The starting design is an 81-residue minibinder whose first strand pairs with the strands of its target, a RelE-family toxin from Lactobacillales, while its first helix rests alongside.

Target sequence: MEKPEFETYKRPNGHDEFDEWLQQLPIKDRAKLLQVITDTQDQGLLVAQRMTWVKKIASAKNVYELRSKVSSNIQRALYFHVKGPNVAVKFN

Starting design: MRIRIRETSIRPLPEGDVTASVLVPATVSYRDLARMIIDMAMRRLGRELIDFEIEKRGNRVRIRIRVRVGDNVLEYEEIEE

Binder residues 19 to 24 make backbone hydrogen bonds with target residues including Glu7, Leu78, Phe80 and Val82, and the helix covers target Tyr9 and Phe80. All structures and binding changes here are computed, and none has been checked by measurement.

What happens when binder Ala20 goes to Ser and Ser21 to Tyr? In the first strand, Ala20 lies against target Glu7, and Ser21 touches target Phe6 and hydrogen-bonds to His81. The variant scores above the start, and both swaps stay. Ser20 hydrogen-bonds to Glu7, while Tyr21 spreads over target Pro4, Phe6, Leu45, Tyr79 and His81, probably filling space that serine left empty.

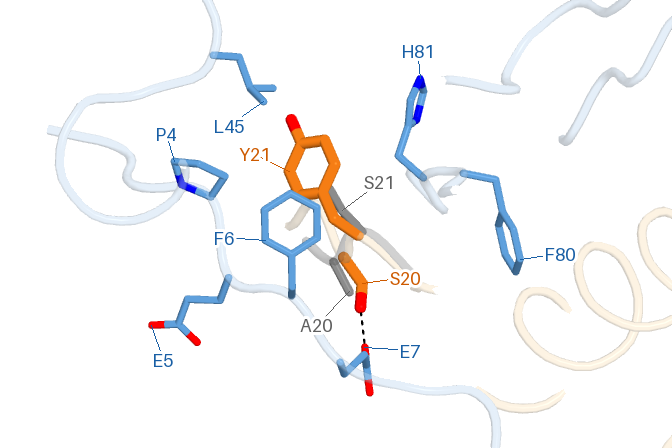
Ser21 to Tyr and Ala20 to Ser near target Phe6, Glu7 and His81, with old side chains gray, new ones orange and target residues blue. Dashes in these pictures mark polar contacts in a single prediction; a bond that most other predictions lack is treated as absent in the text.

What about Ser20 to Ala with Glu48 to Arg? Ser20 bonds to target Glu7, while loop residue Glu48 has no lasting target contact. Binding is predicted to weaken. Ala20 keeps only its backbone bond to target Val82 and Arg48 touches nothing, so the missing hydroxyl is a plausible cause.

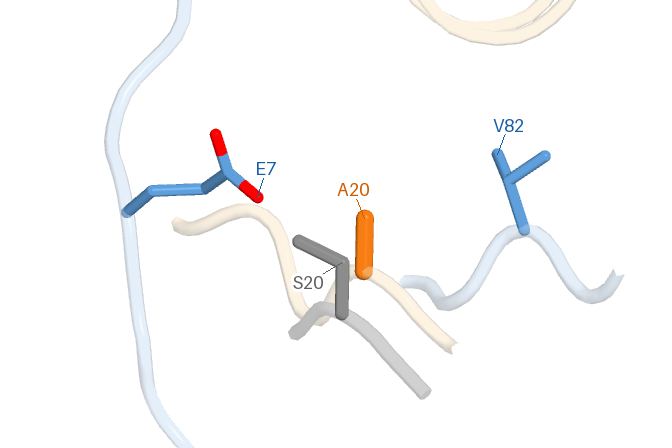
Ser20 to Ala beside target Glu7 and Val82.

How do Ser20 to His, Val24 to Gly and Leu33 to Met fare? Ser20 bonds to target Glu7, Val24 pairs with target Leu78, and the helix's Leu33 touches target Val63 and Phe80. This variant scores far below the best design so far, and no reliable placement emerges. Glycine may loosen the pairing strand, but the swaps cannot be separated.

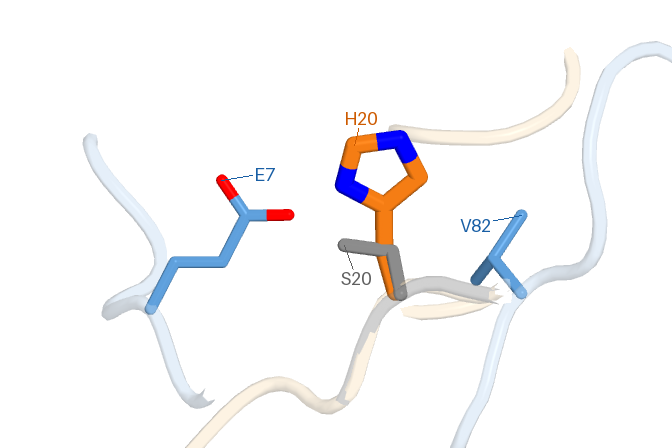
Ser20 to His with target Glu7 and Val82.

What follows from Ala26 to Gln, Arg35 to Asp and Met36 to Phe? Loop residue Ala26 touches target Arg76; in the helix, Arg35 sits near the like-charged target Arg11, and Met36 covers target Tyr9 and Phe80. The variant is predicted to bind worse. The charge repulsion disappears and Gln26 and Phe36 keep the same partners, but the binder shifts and its Val22 leaves target Thr8 and Tyr9, perhaps to accommodate the added bulk.

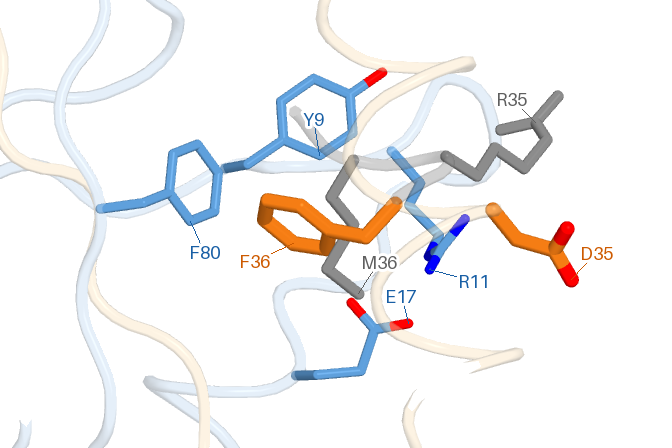
Met36 to Phe and Arg35 to Asp near target Tyr9, Arg11 and Phe80.

What do Gly16 to Phe and Leu23 to Gln do? Gly16 sits in a loop free of the target, whereas the strand's Leu23 nestles against target Phe6, Phe18 and Ile37. Predicted binding weakens sharply, and the complex cannot be modelled with confidence. A polar amide probably suits that greasy patch poorly, though losing the flexible glycine could also matter.

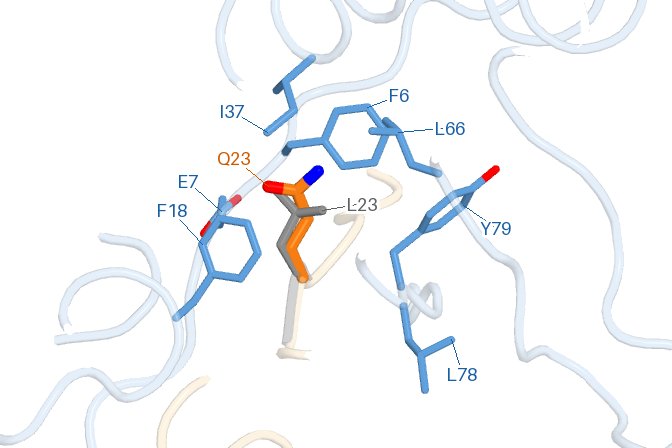
Leu23 to Gln among target Phe6, Phe18 and Ile37.

How about Met1 to Ala, Arg4 to Lys and Leu33 to Gln? Met1 pairs with target Phe91, Arg4 grazes target Val87, and Leu33 meets target Val63 and Phe80. The result scores below the best design so far. Ala1 and Lys4 lose contact, and Gln33 trades Val63 for a bond to the backbone of target Asn62, probably a poor return for the lost nonpolar packing.

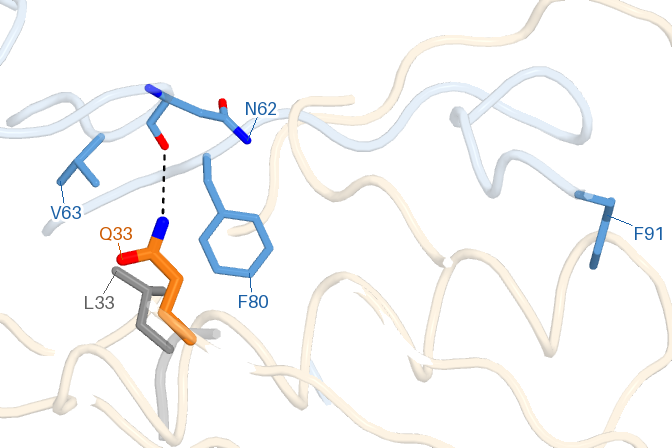
Leu33 to Gln near target Asn62, Val63 and Phe80.

What comes of Arg4 to Glu, Thr19 to Val, Leu23 to His and Ile37 to Val? Arg4 brushes target Val87, Thr19 touches target His81, Leu23 fills its greasy patch, and the helix's Ile37 contacts target Phe80, Val87 and Val89. The variant is predicted to bind much worse, with no dependable arrangement. Another polar residue at position 23 is a likely contributor.

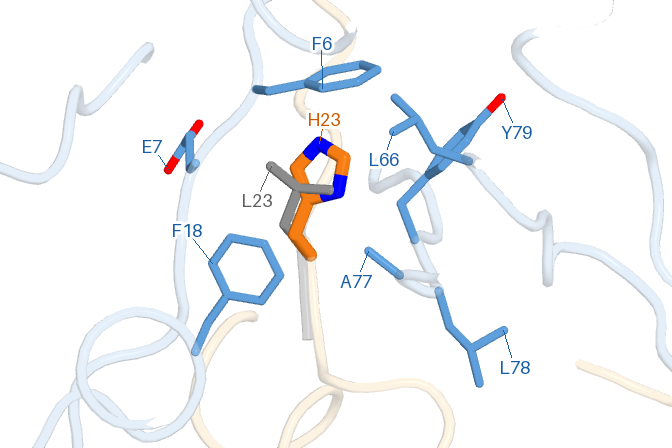
Leu23 to His near target Phe6, Glu7 and Phe18.

What if Met40 goes to Phe and Arg44 to Asn? From the helix, Met40 lies on target Tyr9 and Phe80, and Arg44 on target Val82. The pair is predicted to weaken binding. Phe40 trades Tyr9 for target Glu7, and the shorter Asn44 loses contact; either could be costly.

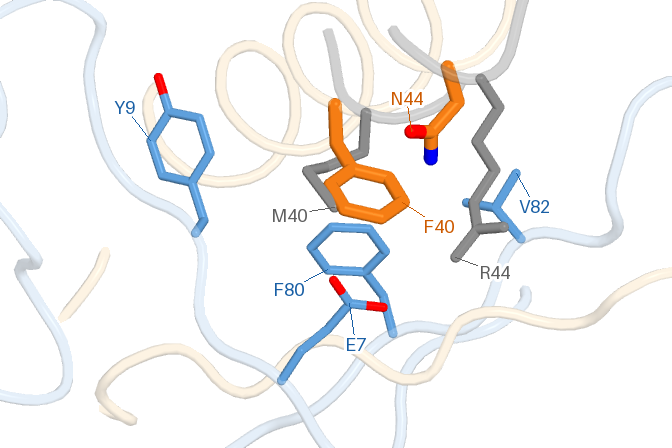
Met40 to Phe and Arg44 to Asn near target Glu7, Tyr9, Phe80 and Val82.

How does Glu15 to Leu fare together with Met40 to Phe and Arg44 to Asn? Loop residue Glu15 skims target Gly84 and Pro85, while the helix pair covers target Tyr9, Phe80 and Val82. This variant also scores below the best design so far. Leu15 merely brushes target Asn86, apparently too little to offset the same losses at the helix.

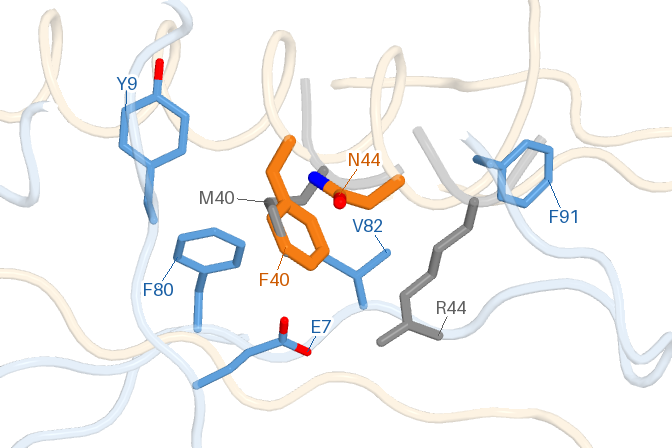
Met40 to Phe and Arg44 to Asn with target Tyr9, Phe80, Val82 and Phe91.

What is the effect of Leu74 to Gln and Glu78 to Met? Both lie in the binder's fourth strand, without steady target contacts. The variant is predicted to bind better, and both swaps carry forward. Neither new side chain touches the target, so direct contacts do not explain this. The binder does shift, bringing its Thr19 to target Lys83 and its Tyr30 to target Ala60.

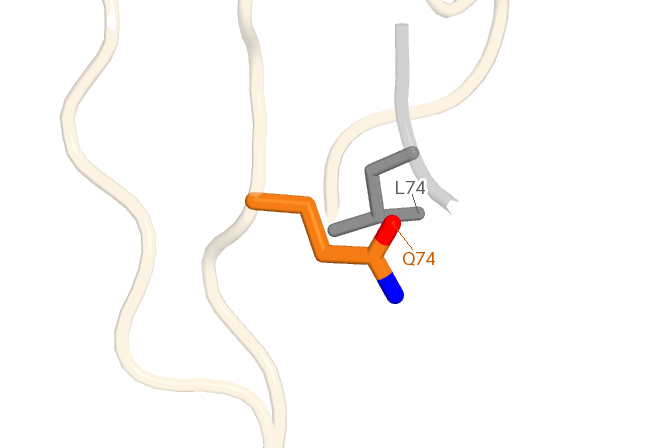
Leu74 to Gln, with the old binder overlaid on the new pose and no target residue near enough to draw.

What does Met40 to Phe do alone? Methionine rests on target Tyr9 and Phe80. The swap is predicted to weaken binding. The ring meets target Glu7 and Val82 instead, and binder Tyr30 loses target Ser59 and Ala60, suggesting that in this setting the rigid ring displaces the helix.

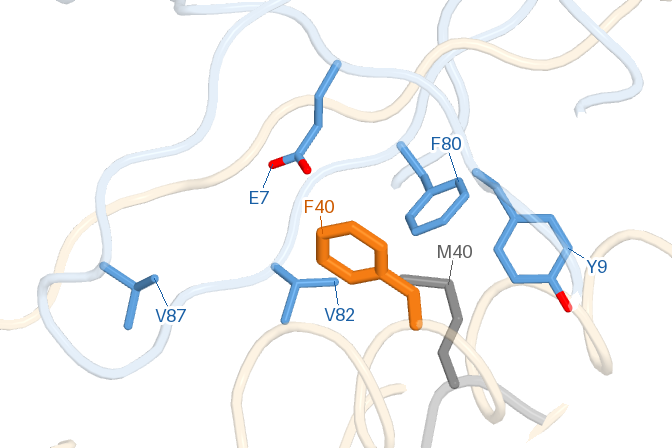
Met40 to Phe amid target Glu7, Tyr9, Phe80 and Val82.

What about Ser20 to Tyr, Met40 to Phe and Tyr76 to Trp together? Ser20 bonds to target Glu7, Met40 covers target Tyr9 and Phe80, and the fourth strand's Tyr76 has no steady contact. The variant scores above the best design so far, and all three stay. Tyr20 hydrogen-bonds to the backbone of target Pro85 and Val87, Phe40 touches target Glu7, Phe80 and Val82, and Trp76 packs against target Asn62 and Val82 while bonding to the His81 backbone. Since Phe40 alone scores lower, its aromatic companions probably supply the gain or let it fit.

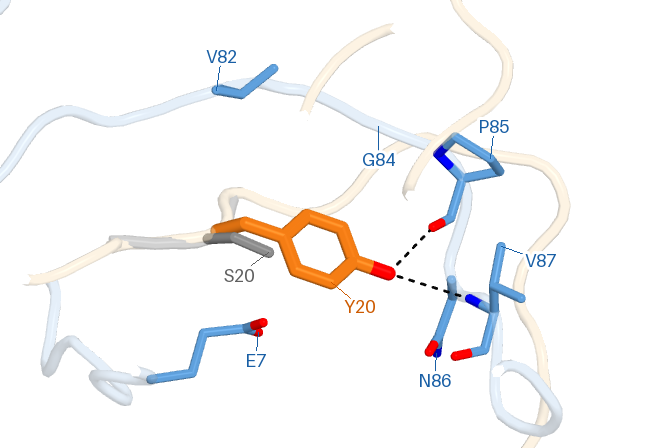
Ser20 to Tyr near target Val82, Gly84, Pro85 and Val87.

How does Asn72 to Glu fare? This fourth-strand asparagine makes no lasting target contact. The swap is predicted to strengthen binding and is kept. Glu72 just reaches target Lys83, so charge attraction may help, although no salt bridge appears.

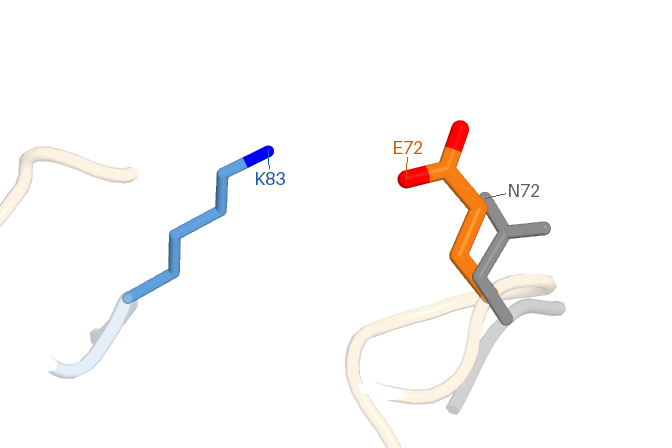
Asn72 to Glu beside target Lys83.

What happens with Leu23 to Val, Phe40 to His, Arg43 to His and Gln74 to Ile? Leu23 fills its patch, Phe40 covers target Phe80 and its neighbours, the helix's Arg43 bonds to the target Lys10 backbone, and Gln74 now bonds to target His81 and Lys83. The variant scores far below the best design so far. Val23 loses target Phe6 and Ile37, both histidines make little or no contact, and Ile74 cannot form glutamine's side-chain bonds. The damage is probably shared.

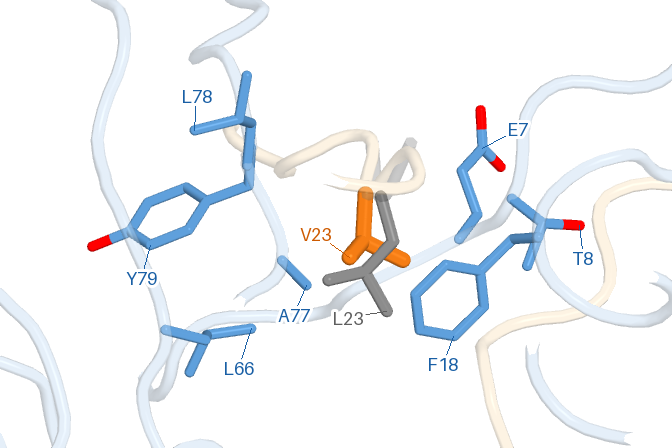
Leu23 to Val near target Glu7, Thr8 and Phe18.

What about Leu45 to Asn, Glu75 to Pro and Met78 to Phe? At the helix end, binder Leu45 touches target Val82 and Pro85; Glu75 forms a salt bridge with target Lys61, and Met78 meets target Val63. Binding is predicted to weaken greatly. All three positions lose contact, and proline, lacking a backbone NH, may also disrupt the fourth strand.

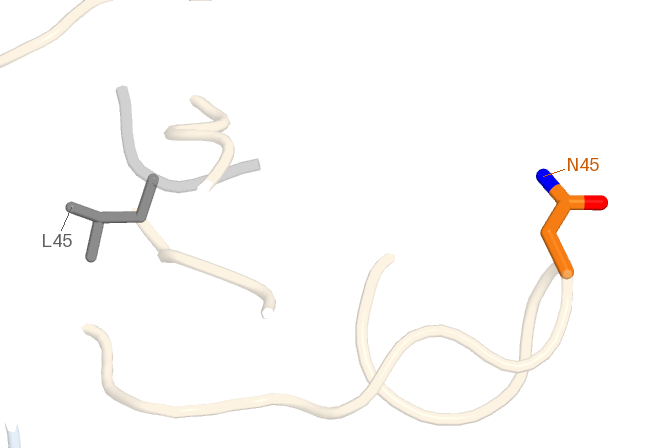
Leu45 to Asn, with the old binder superposed on the new pose and no target residue within drawing range.

How do Val18 to Ile, Tyr20 to Ala, Trp76 to Tyr and Met78 to Glu fare? Val18 and Tyr20 hold the target's loop from Gly84 to Val87, Trp76 touches target Asn62 and Val82, and Met78 touches target Val63. The variant is predicted to bind far worse. Ile18 packs against Val82, but Ala20 keeps only its backbone bond and positions 76 and 78 disengage, consistent with the larger rings having mattered.

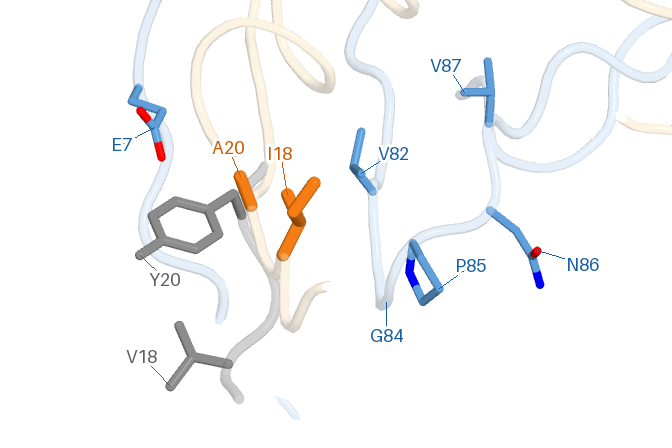
Tyr20 to Ala and Val18 to Ile near target Val82, Gly84, Pro85 and Asn86.

What do Thr19 to Ser, Met42 to Gln, Glu48 to Val and Phe52 to Tyr bring? Thr19 touches target His81; the others, in the helix, a loop and the second strand, have no steady contact. The variant scores above the best design so far, and all four are retained. Ser19 adds a hydrogen bond to His81, a possible reason, though the others could act indirectly.

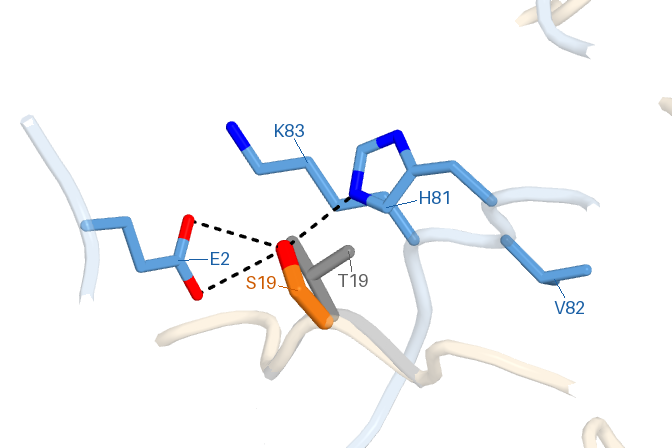
Thr19 to Ser near target Glu2, His81 and Lys83.

What does Val22 to His do? Valine pairs with target Phe80 and packs against it and Tyr9. The swap is predicted to weaken binding. His22 adds a bond to the Tyr9 backbone, but binder Leu23 loses its own bond there and Ser19 loses its bond to target His81, so the larger side chain probably disturbs the strand.

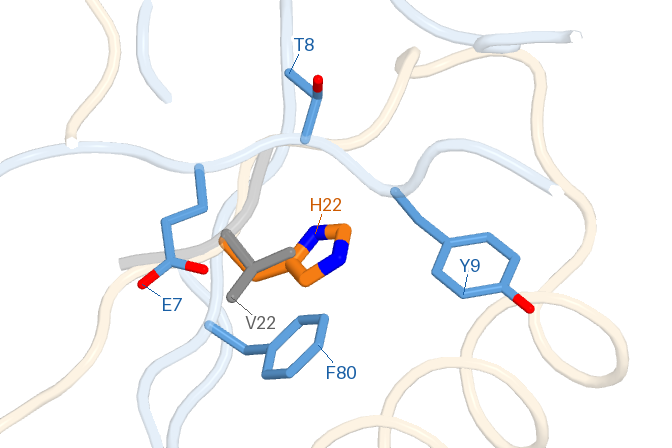
Val22 to His near target Thr8, Tyr9 and Phe80.

The best design overall is the one that gained Ser19, Gln42, Val48 and Tyr52. It is predicted to bind far better than the start, with a confidently modelled interface.

Final design: MRIRIRETSIRPLPEGDVSYYVLVPATVSYRDLARMIIDFAQRRLGRVLIDYEIEKRGNRVRIRIRVRVGDEVQEWEMIEE

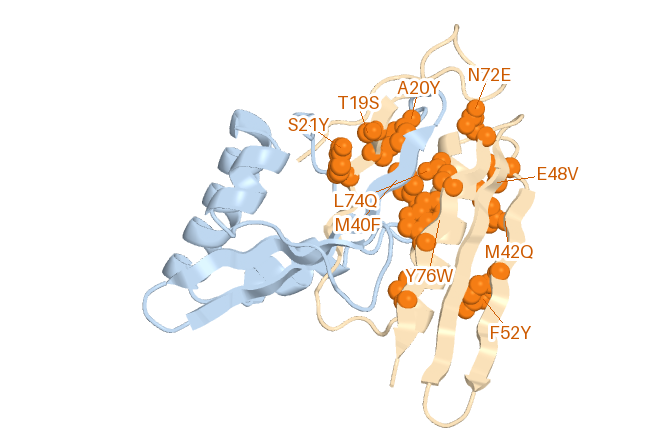
The final complex, with the target pale blue, the binder pale orange and side chains that differ from the start as orange spheres.

For this target, the predictions favor an intact pairing strand across binder positions 18 to 24. Within it, they favor serine at 19 for target His81, tyrosines at 20 and 21 for the target's Pro85 loop and Phe6 surface, compact valines at 22 and 24, and leucine at 23 against target Phe6 and Phe18.

In the helix, they favor nonpolar Leu33 and Ile37 over target Phe80, Leu45 by target Val82, and long arginines at 43 and 44. Phe40 is favored only in the company of Tyr20 and Trp76. The fourth strand benefits from that tryptophan, hydrogen-bonding Gln74, and glutamates at 72 and 75 near target lysines.

The predictions argue against polar or smaller residues at 23, histidine at 22, glycine or proline in the contacting strands, and shrinking the aromatic side chains. Most of these preferences come from grouped swaps, so they are firmer as a pattern than at any single position.